The binder covered a surface of a Sphingobium low molecular weight protein-tyrosine-phosphatase made largely of loops, with a short strand and parts of helices alongside.

Target sequence: MLISSRDRILFVCRGNFCRSPMAEGSFRNEMRRKGLVANCDSAGTNTRIWGEEPDARAQWVAQRNFADISGQMSRSVCRSDFTRFTLILAMDRSNIADLQDIAPPEATARICLLLDVTPRLKGVEIRDPFGGTIDDFSKAWRLIEEGTQHLAREFGAAAGF

Starting binder: MSREELVDMAVTAARVAGFMLKRGLASSPEEKRKLEEAQRAANEGSAESFARMLEAIGRVPGEEKRELLRLMAEFERRKAQ

This is the structural model for those sequences.
């Protein structure tokens, strides 16, 4: 997959409560480590309540990995996201199916799994940890980090780092 | 202002409206309805929906409108970190 320094990234899960907040936080952290500004956001395909901070367990796991996501506010994917962002990175295939149902005719964004950007983990999904334990959140974070680290490396290479 | 910038403003307003609704900061059923309308308008993401967003904000009482705008500015600052 080709990544450009001009790509604008939307991380998407079901609720924008657990996985996509962690993905946004992880990517911002990886980009910050490289001295780059992250042009990204996150959203949910079925966000129950807009304006919610991330799940407390997601916040805890992110904080242990030096990413502060406490300032994020949940939202649904909107039709304009499919033209405002160049790359929409989903956590699992149900997210992709929902995105395809939402996408308007004018959509231009590429849609794939977050881990599709990582050749070693192409096709791997990041399961929803909501009904699970803190260990499930930690496992989700590690997989997210694999994707966001690779993504940040591609941004660095495209920007001439 | 570009269309992308206008949509970003509408999305931010809708996130903040959701925050206000969750925290019980709407002081009347009318104000609650306006904040809910703001969220719906942002989901549509059209020029028409942005116009509805601005109109809804304009109809919020002065103190609530100031708080909404303050939270929008604060959210944008945090997001830029």
């Amino acid at each position: 997959m080709l990544i450009s320094s001009r790509d604008r990234i939307l991380f998407v899960c079901r609720g924008n409560f657990c996985r996509s907040p962690m993905a946004e936080g992880s990517f911002r952290n990886e980009m910050r480590r490289k001295g780059l500004v992250a042009n990204c956001d996150s959203a949910g395909t079925n966000t129950r309540i807009w304006g919610e901070e991330p799940d407390a367990r997601a916040q805890w796991v992110a904080q242990r990995n030096f990413a502060d996501i406490s300032g994020q506010m949940s939202r649904s994917v909107c039709r304009s996201d499919f033209t405002r962002f160049t790359l929409i990175l989903a956590m699992d295939r149900s997210n992709i199916a929902d995105l395809q149902d939402i996408a308007p005719p004018e959509a231009t964004a590429r849609i794939c799994l977050l881990l599709d950007v990582t050749p070693r983990l192409k096709g791997v999904e990041i399961r929803d940890p909501f009904g699970g334990t803190i260990d499930d959140f930690s496992k989700a974070w590690r997989l997210i980090e694999e994707g966001t680290q690779h993504l940040a490396r591609e941004f660095g290479a495209a920007a001439g780092f | 202002m570009s269309r992308e910038e206008l949509v970003d403003m509408a999305v931010t307003a809708a996130r903040v409206a959701g925050f206000m609704l969750k925290r019980g900061l709407a002081s009347s059923p009318e104000e609650k309805r306006k904040l809910e309308e703001a969220q719906r308008a942002a989901n549509e993401g059209s020029a028409e929906s942005f116009a509805r967003m601005l109109e809804a904000i304009g109809r919020v009482p002065g103190e609530e409108k100031r708080e909404l705008l303050r939270l929008m500015a604060e959210f944008e600052r945090r997001k830029a970190q």

The binder's first helix lay across the target's Trp50, Met73 and Arg75, with its second and fourth helices also reaching the surface. All structures here, like every gain, loss or lack of change, came from computation rather than measurement.

The first trial was E4M/V11A/R15K. Binder Glu4 grazed target Arg8, and Val11 rested on target Arg75. Binder Arg15 formed a salt bridge with target Asp41 and hydrogen-bonded to the backbone of Ser42 and Met73. The predicted loss was large, with no reliable placement of the binder. Lysine keeps the charge but probably cannot reproduce arginine's spread of hydrogen bonds, though any of the substitutions could have contributed.

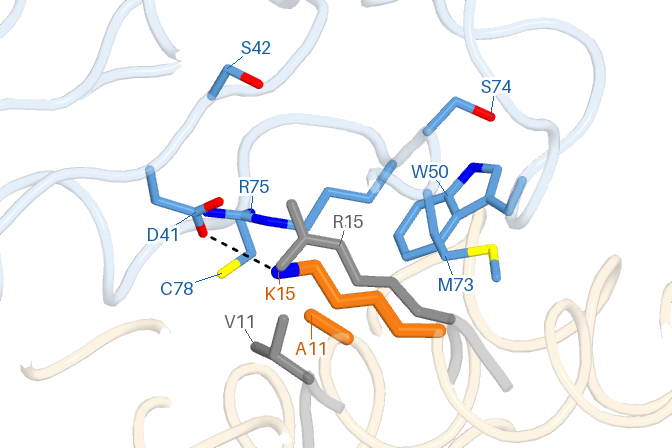
R15K and V11A near target Asp41, Met73 and Arg75, with old side chains gray, new ones orange and target residues blue. Here and below, any dashes link polar atoms that lie close in one sampled model; the description keeps to bonds found in a majority of the models.

E4Y/V11R again replaced the peripheral Glu4 and the valine on target Arg75. It underperformed badly in silico and gave no dependable complex. An arginine beside the target's own may have been repelled.

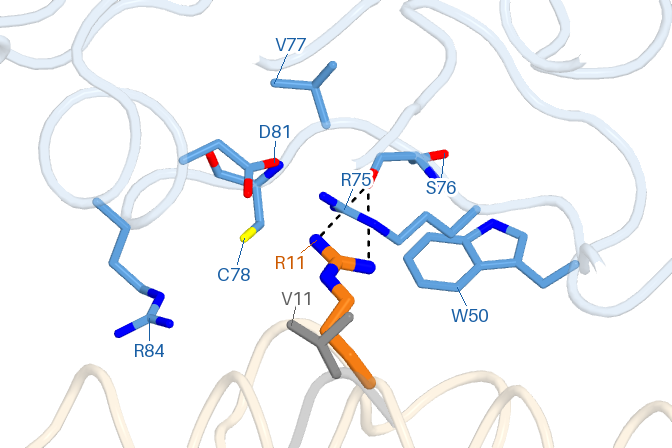
V11R with target Trp50, Arg75, Asp81 and Arg84.

In K22R/R78S, binder Lys22 had been salt-bridged to target Glu52, while Arg78, on the fourth helix, brushed target Gly71. Predicted affinity was much higher, and this became the working design. Arg22 lay against both Ile49 and Glu52, perhaps helped by its broad guanidinium group, while Ser78 stayed marginal. Elsewhere, binder Val16 met target Met73, Phe50 met target Cys78, and Lys79 paired with target Glu24.

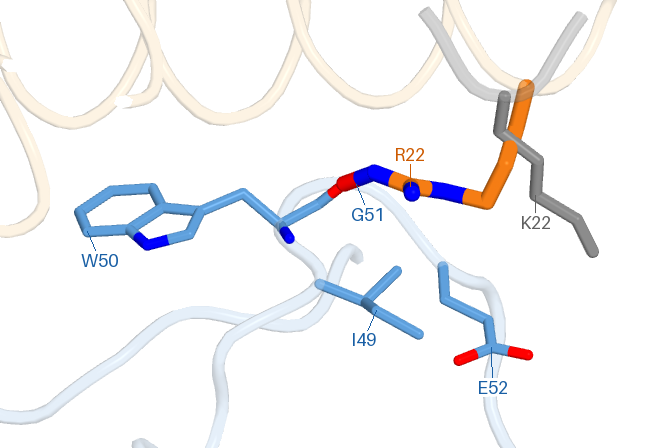
K22R beside target Ile49 and Glu52.

M9L/S78R changed a methionine with no stable target contact and the serine skimming target Gly71. A large predicted loss followed. Leu9 stayed off the target and Arg78 only grazed Gly71, so the contacts offered no explanation.

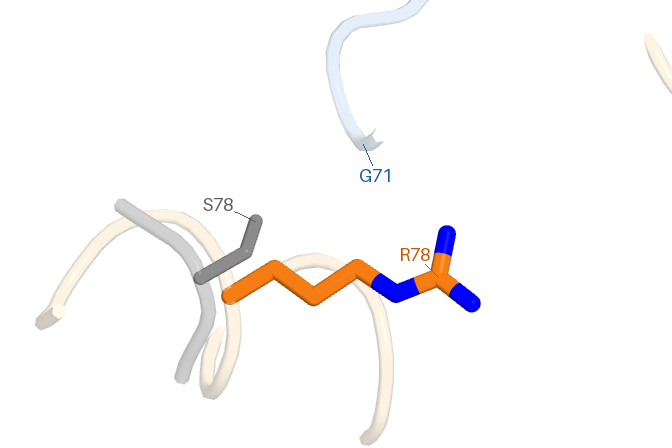
S78R next to target Gly71.

V11H/N43H replaced the valine on target Arg75 and the second helix's Asn43, which then hydrogen-bonded to target Trp50 and Ser76. The variant fell far below the working design in silico and could not be placed with confidence. Losing those hydrogen bonds may have mattered in this setting.

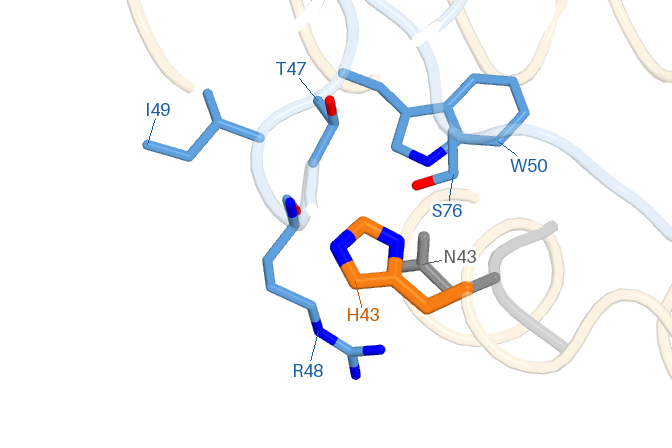
N43H near target Trp50 and Ser76, with the variant overlaid on the earlier design's pose.

R22K/F50T removed the arginine lying on target Ile49 and Glu52 and the third helix's phenylalanine on target Cys78. Predicted affinity dropped sharply. Lys22 formed a salt bridge with Glu52 but missed Ile49, and Thr50 lost touch with the target. Binder Asn43 gave up its bond to target Trp50 and gained a backbone bond to target Arg79. Reduced packing at either substituted position was a plausible cause.

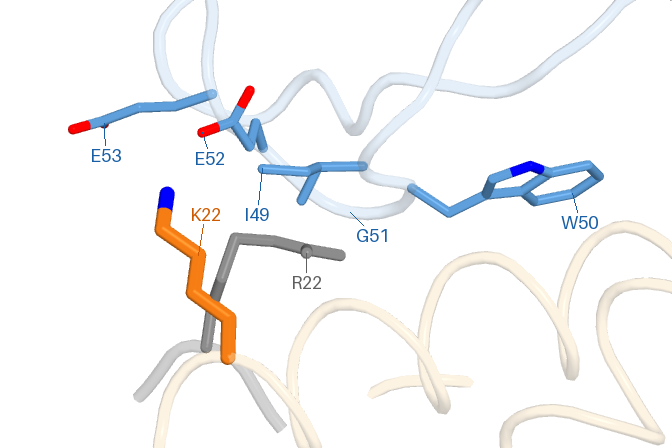
R22K with target Ile49 and Glu52.

Next came D8F/S78L, at the aspartate paired with target Arg84 and the serine near target Gly71. It strongly underperformed in silico, leaving no trustworthy binding mode. Phenylalanine cannot supply the salt bridge, which was the likeliest cost.

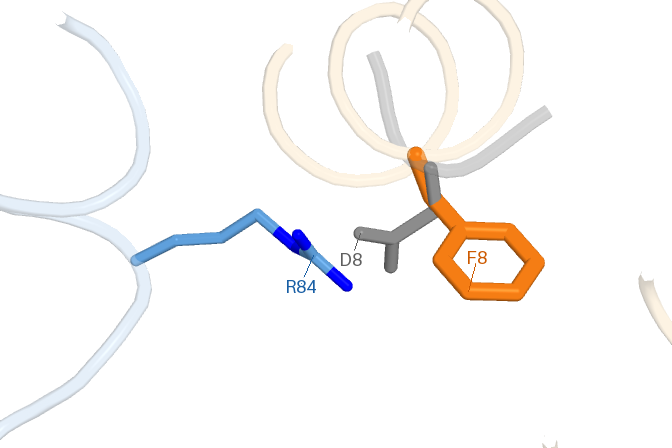
D8F beside target Arg84.

N43Q/F75P altered the asparagine bonded to target Trp50 and Ser76 and the phenylalanine against target Met73. The predicted loss was again large, and the binder's position was uncertain. Proline would remove the aromatic packing and probably disrupt the fourth helix.

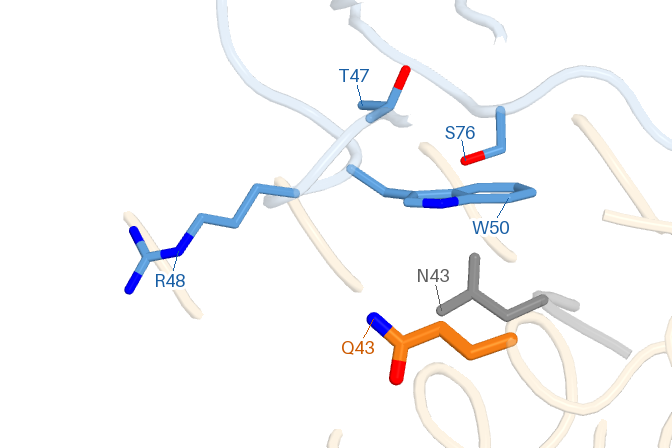
N43Q near target Trp50 and Ser76.

In R22I/Q39I/G45D, binder Arg22 had covered target Ile49 and Glu52, Gln39 had leaned on target Trp50, and the loop residue Gly45 had skirted target Cys78 and Arg79. Predicted affinity was far lower, with no credible complex. Isoleucine offers Glu52 no opposing charge, and replacing glycine could have strained the loop.

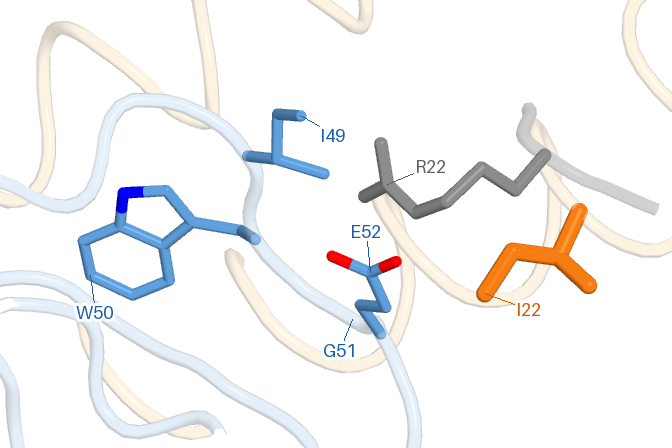
R22I near target Ile49 and Glu52, with the variant superposed on the earlier design's pose.

V11H/N43H/S78R combined substitutions at the residues facing target Arg75, Trp50 and Ser76, and Gly71, respectively. It too underperformed heavily in silico and lacked a reliable pose. Adding Arg78 had not rescued the histidine pair.

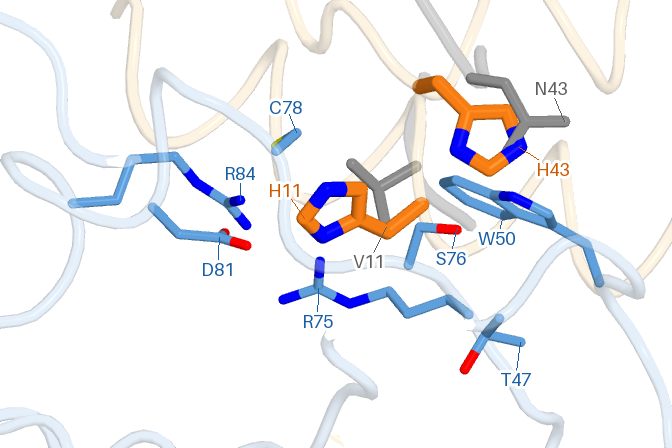
N43H and V11H among target Trp50, Arg75 and Ser76, with the variant overlaid on the earlier design's pose.

V11A/F19M changed the valine on target Arg75 and the phenylalanine spanning target Gly51 and Met73. The result was a large predicted loss without a convincing complex. A smaller side chain and the loss of a rigid ring probably thinned the first helix's packing.

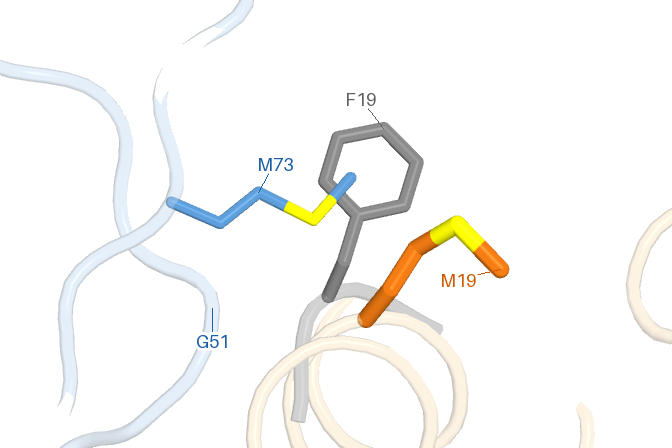
F19M near target Gly51 and Met73, with the variant superposed on the earlier design's pose.

N43Q/Q81A lengthened the amide bonded to target Trp50 and Ser76 and trimmed the terminal glutamine, which brushed target Arg32. Predicted affinity was much lower. Ala81 made a backbone hydrogen bond to Arg32, but Gln43 merely rested on Trp50, and binder Phe50 left target Cys78. The longer amide apparently missed the geometry that asparagine had found.

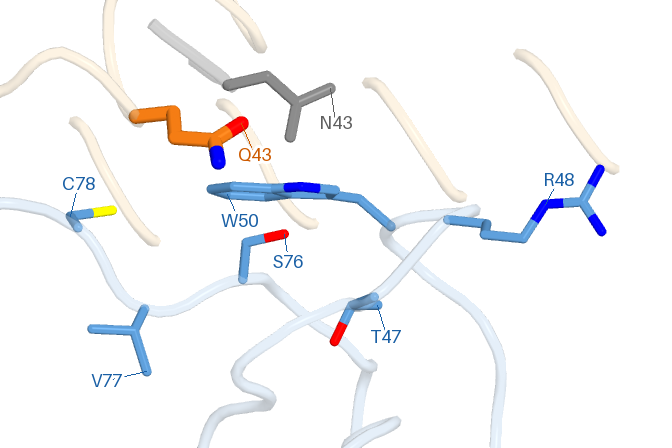
N43Q with target Trp50, Ser76 and Cys78.

E4V/R22H replaced a glutamate now grazing target Thr83 and Arg84 and the arginine on target Ile49 and Glu52. This brought a predicted loss, though a more moderate one. Val4 made no lasting contact, and His22 kept only Ile49. Histidine, shorter and mostly neutral, was probably a poorer partner for Glu52.

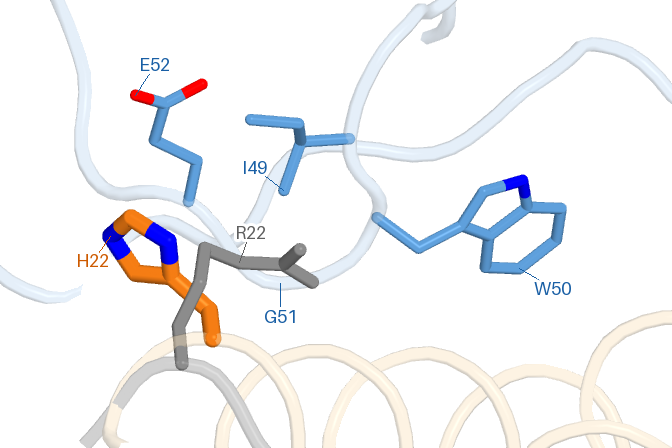
R22H beside target Ile49 and Glu52.

V11H/E31M/K34L changed the valine on target Arg75 along with Glu31 and Lys34, second-helix residues with no persistent target contact. It outperformed the working design by a wide margin in silico and took its place. His11 lay on Arg75, while Met31 and Leu34 stayed off the target. Binder Ala42 lost its packing on target Trp50, Asn43 its hydrogen bond there, and Phe50 its contact with target Cys78. The contacts did not explain the gain, although methionine and leucine may have stabilized the binder's fold.

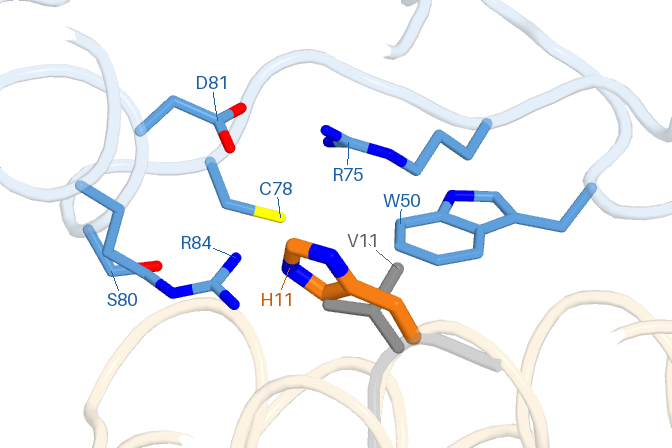
V11H with target Arg75, Asp81 and Arg84.

N43H/S78R was then tried on this background, where binder Asn43 bonded to the backbone of target Arg79 and Ser78 had no stable partner. Predicted affinity was higher, and both substitutions entered the working design. His43 rested on target Cys78, while binder Arg78 lay on target Gly71 and formed a salt bridge with Asp68, a plausible source of the gain. This sequence differed from the poorly performing V11H/N43H/S78R variant only by E31M/K34L. That pair therefore made the difference in the predictions, presumably by shaping or steadying the binder.

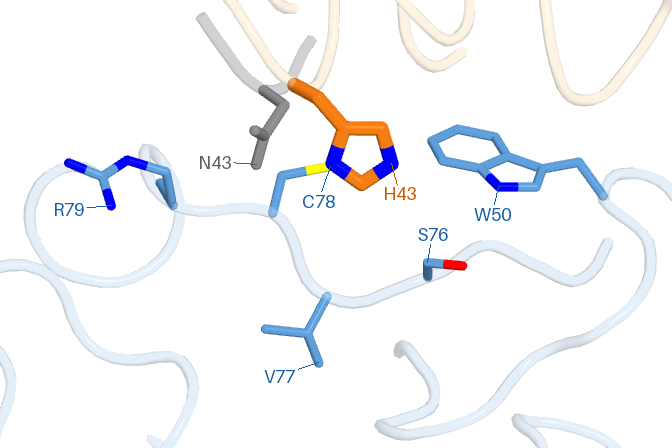
N43H near target Trp50, Cys78 and Arg79.

In F19Y/R23F, binder Phe19 had covered target Gly51, Glu53 and Met73, and Arg23 had been salt-bridged to Glu53. The predicted loss was large. Tyr19 kept the same neighbors, whereas Phe23 lost contact with the target. The missing salt bridge was the likelier cause, although a cost from tyrosine's hydroxyl could not be excluded.

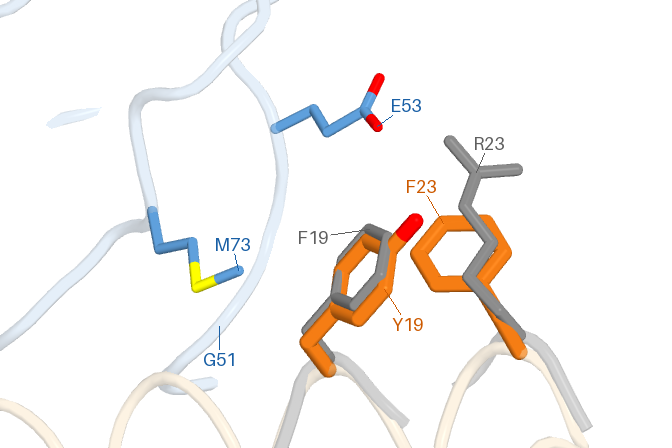
F19Y and R23F with target Gly51, Glu53 and Met73.

R15E/H43W replaced the arginine tied to target Asp41 and the Ser42 and Met73 backbone, plus the histidine on target Cys78. It underperformed severely in silico, with no dependable pose. Glutamate would face Asp41 with like charge and could not donate those hydrogen bonds, and tryptophan may have been too bulky.

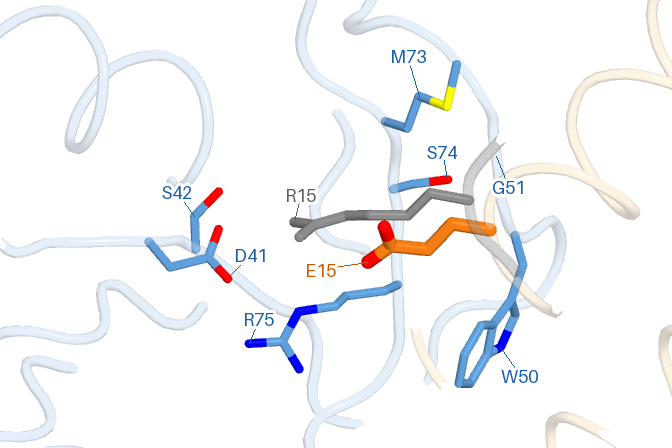
R15E near target Asp41, Ser42, Met73 and Arg75.

The best design overall carried V11H/K22R/E31M/K34L/N43H, with position 78 back to its original arginine. Its interface was modelled with confidence, and its predicted affinity was far higher than at the start.

Final binder: MSREELVDMAHTAARVAGFMLRRGLASSPEMKRLLEEAQRAAHEGSAESFARMLEAIGRVPGEEKRELLRLMAEFERRKAQ

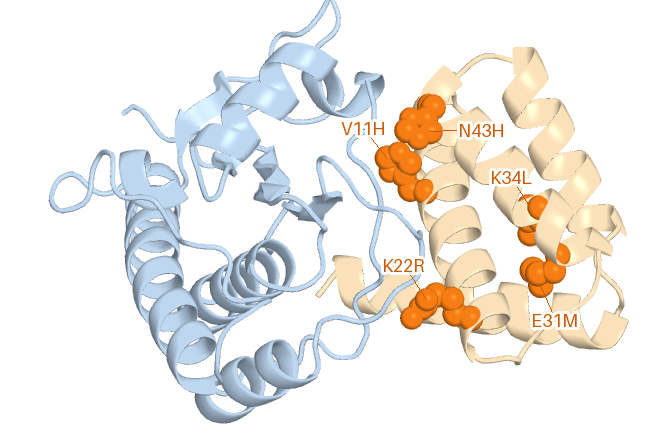
The whole final complex, with the target pale blue, the binder pale orange and side chains that differ from the start as orange spheres.

The predictions favored a first helix that matched the target's charges along its length. That meant acidic residues at binder positions 4 and 8 for target Arg84, and arginines at 15 for Asp41 and the nearby backbone, at 22 for Ile49 and Glu52, and at 23 for Glu53. On the fourth helix, Arg78 reached target Asp68, and Lys79 paired with target Glu24 and Asp41. Between the charges, binder Val16, Phe19 and Phe75 surrounded target Met73, while Ala14, Gln39 and Ala42 lay against target Trp50.

Histidines at binder positions 11 and 43, facing target Arg75 and Cys78, were favored only in the company of Met31 and Leu34, away from the interface. The predictions argued against replacing Arg15 or Arg22, even with lysine, against trading salt bridges for hydrophobic side chains, and against proline in a contacting helix. Because substitutions always came in groups, these preferences remained inferences for any single position.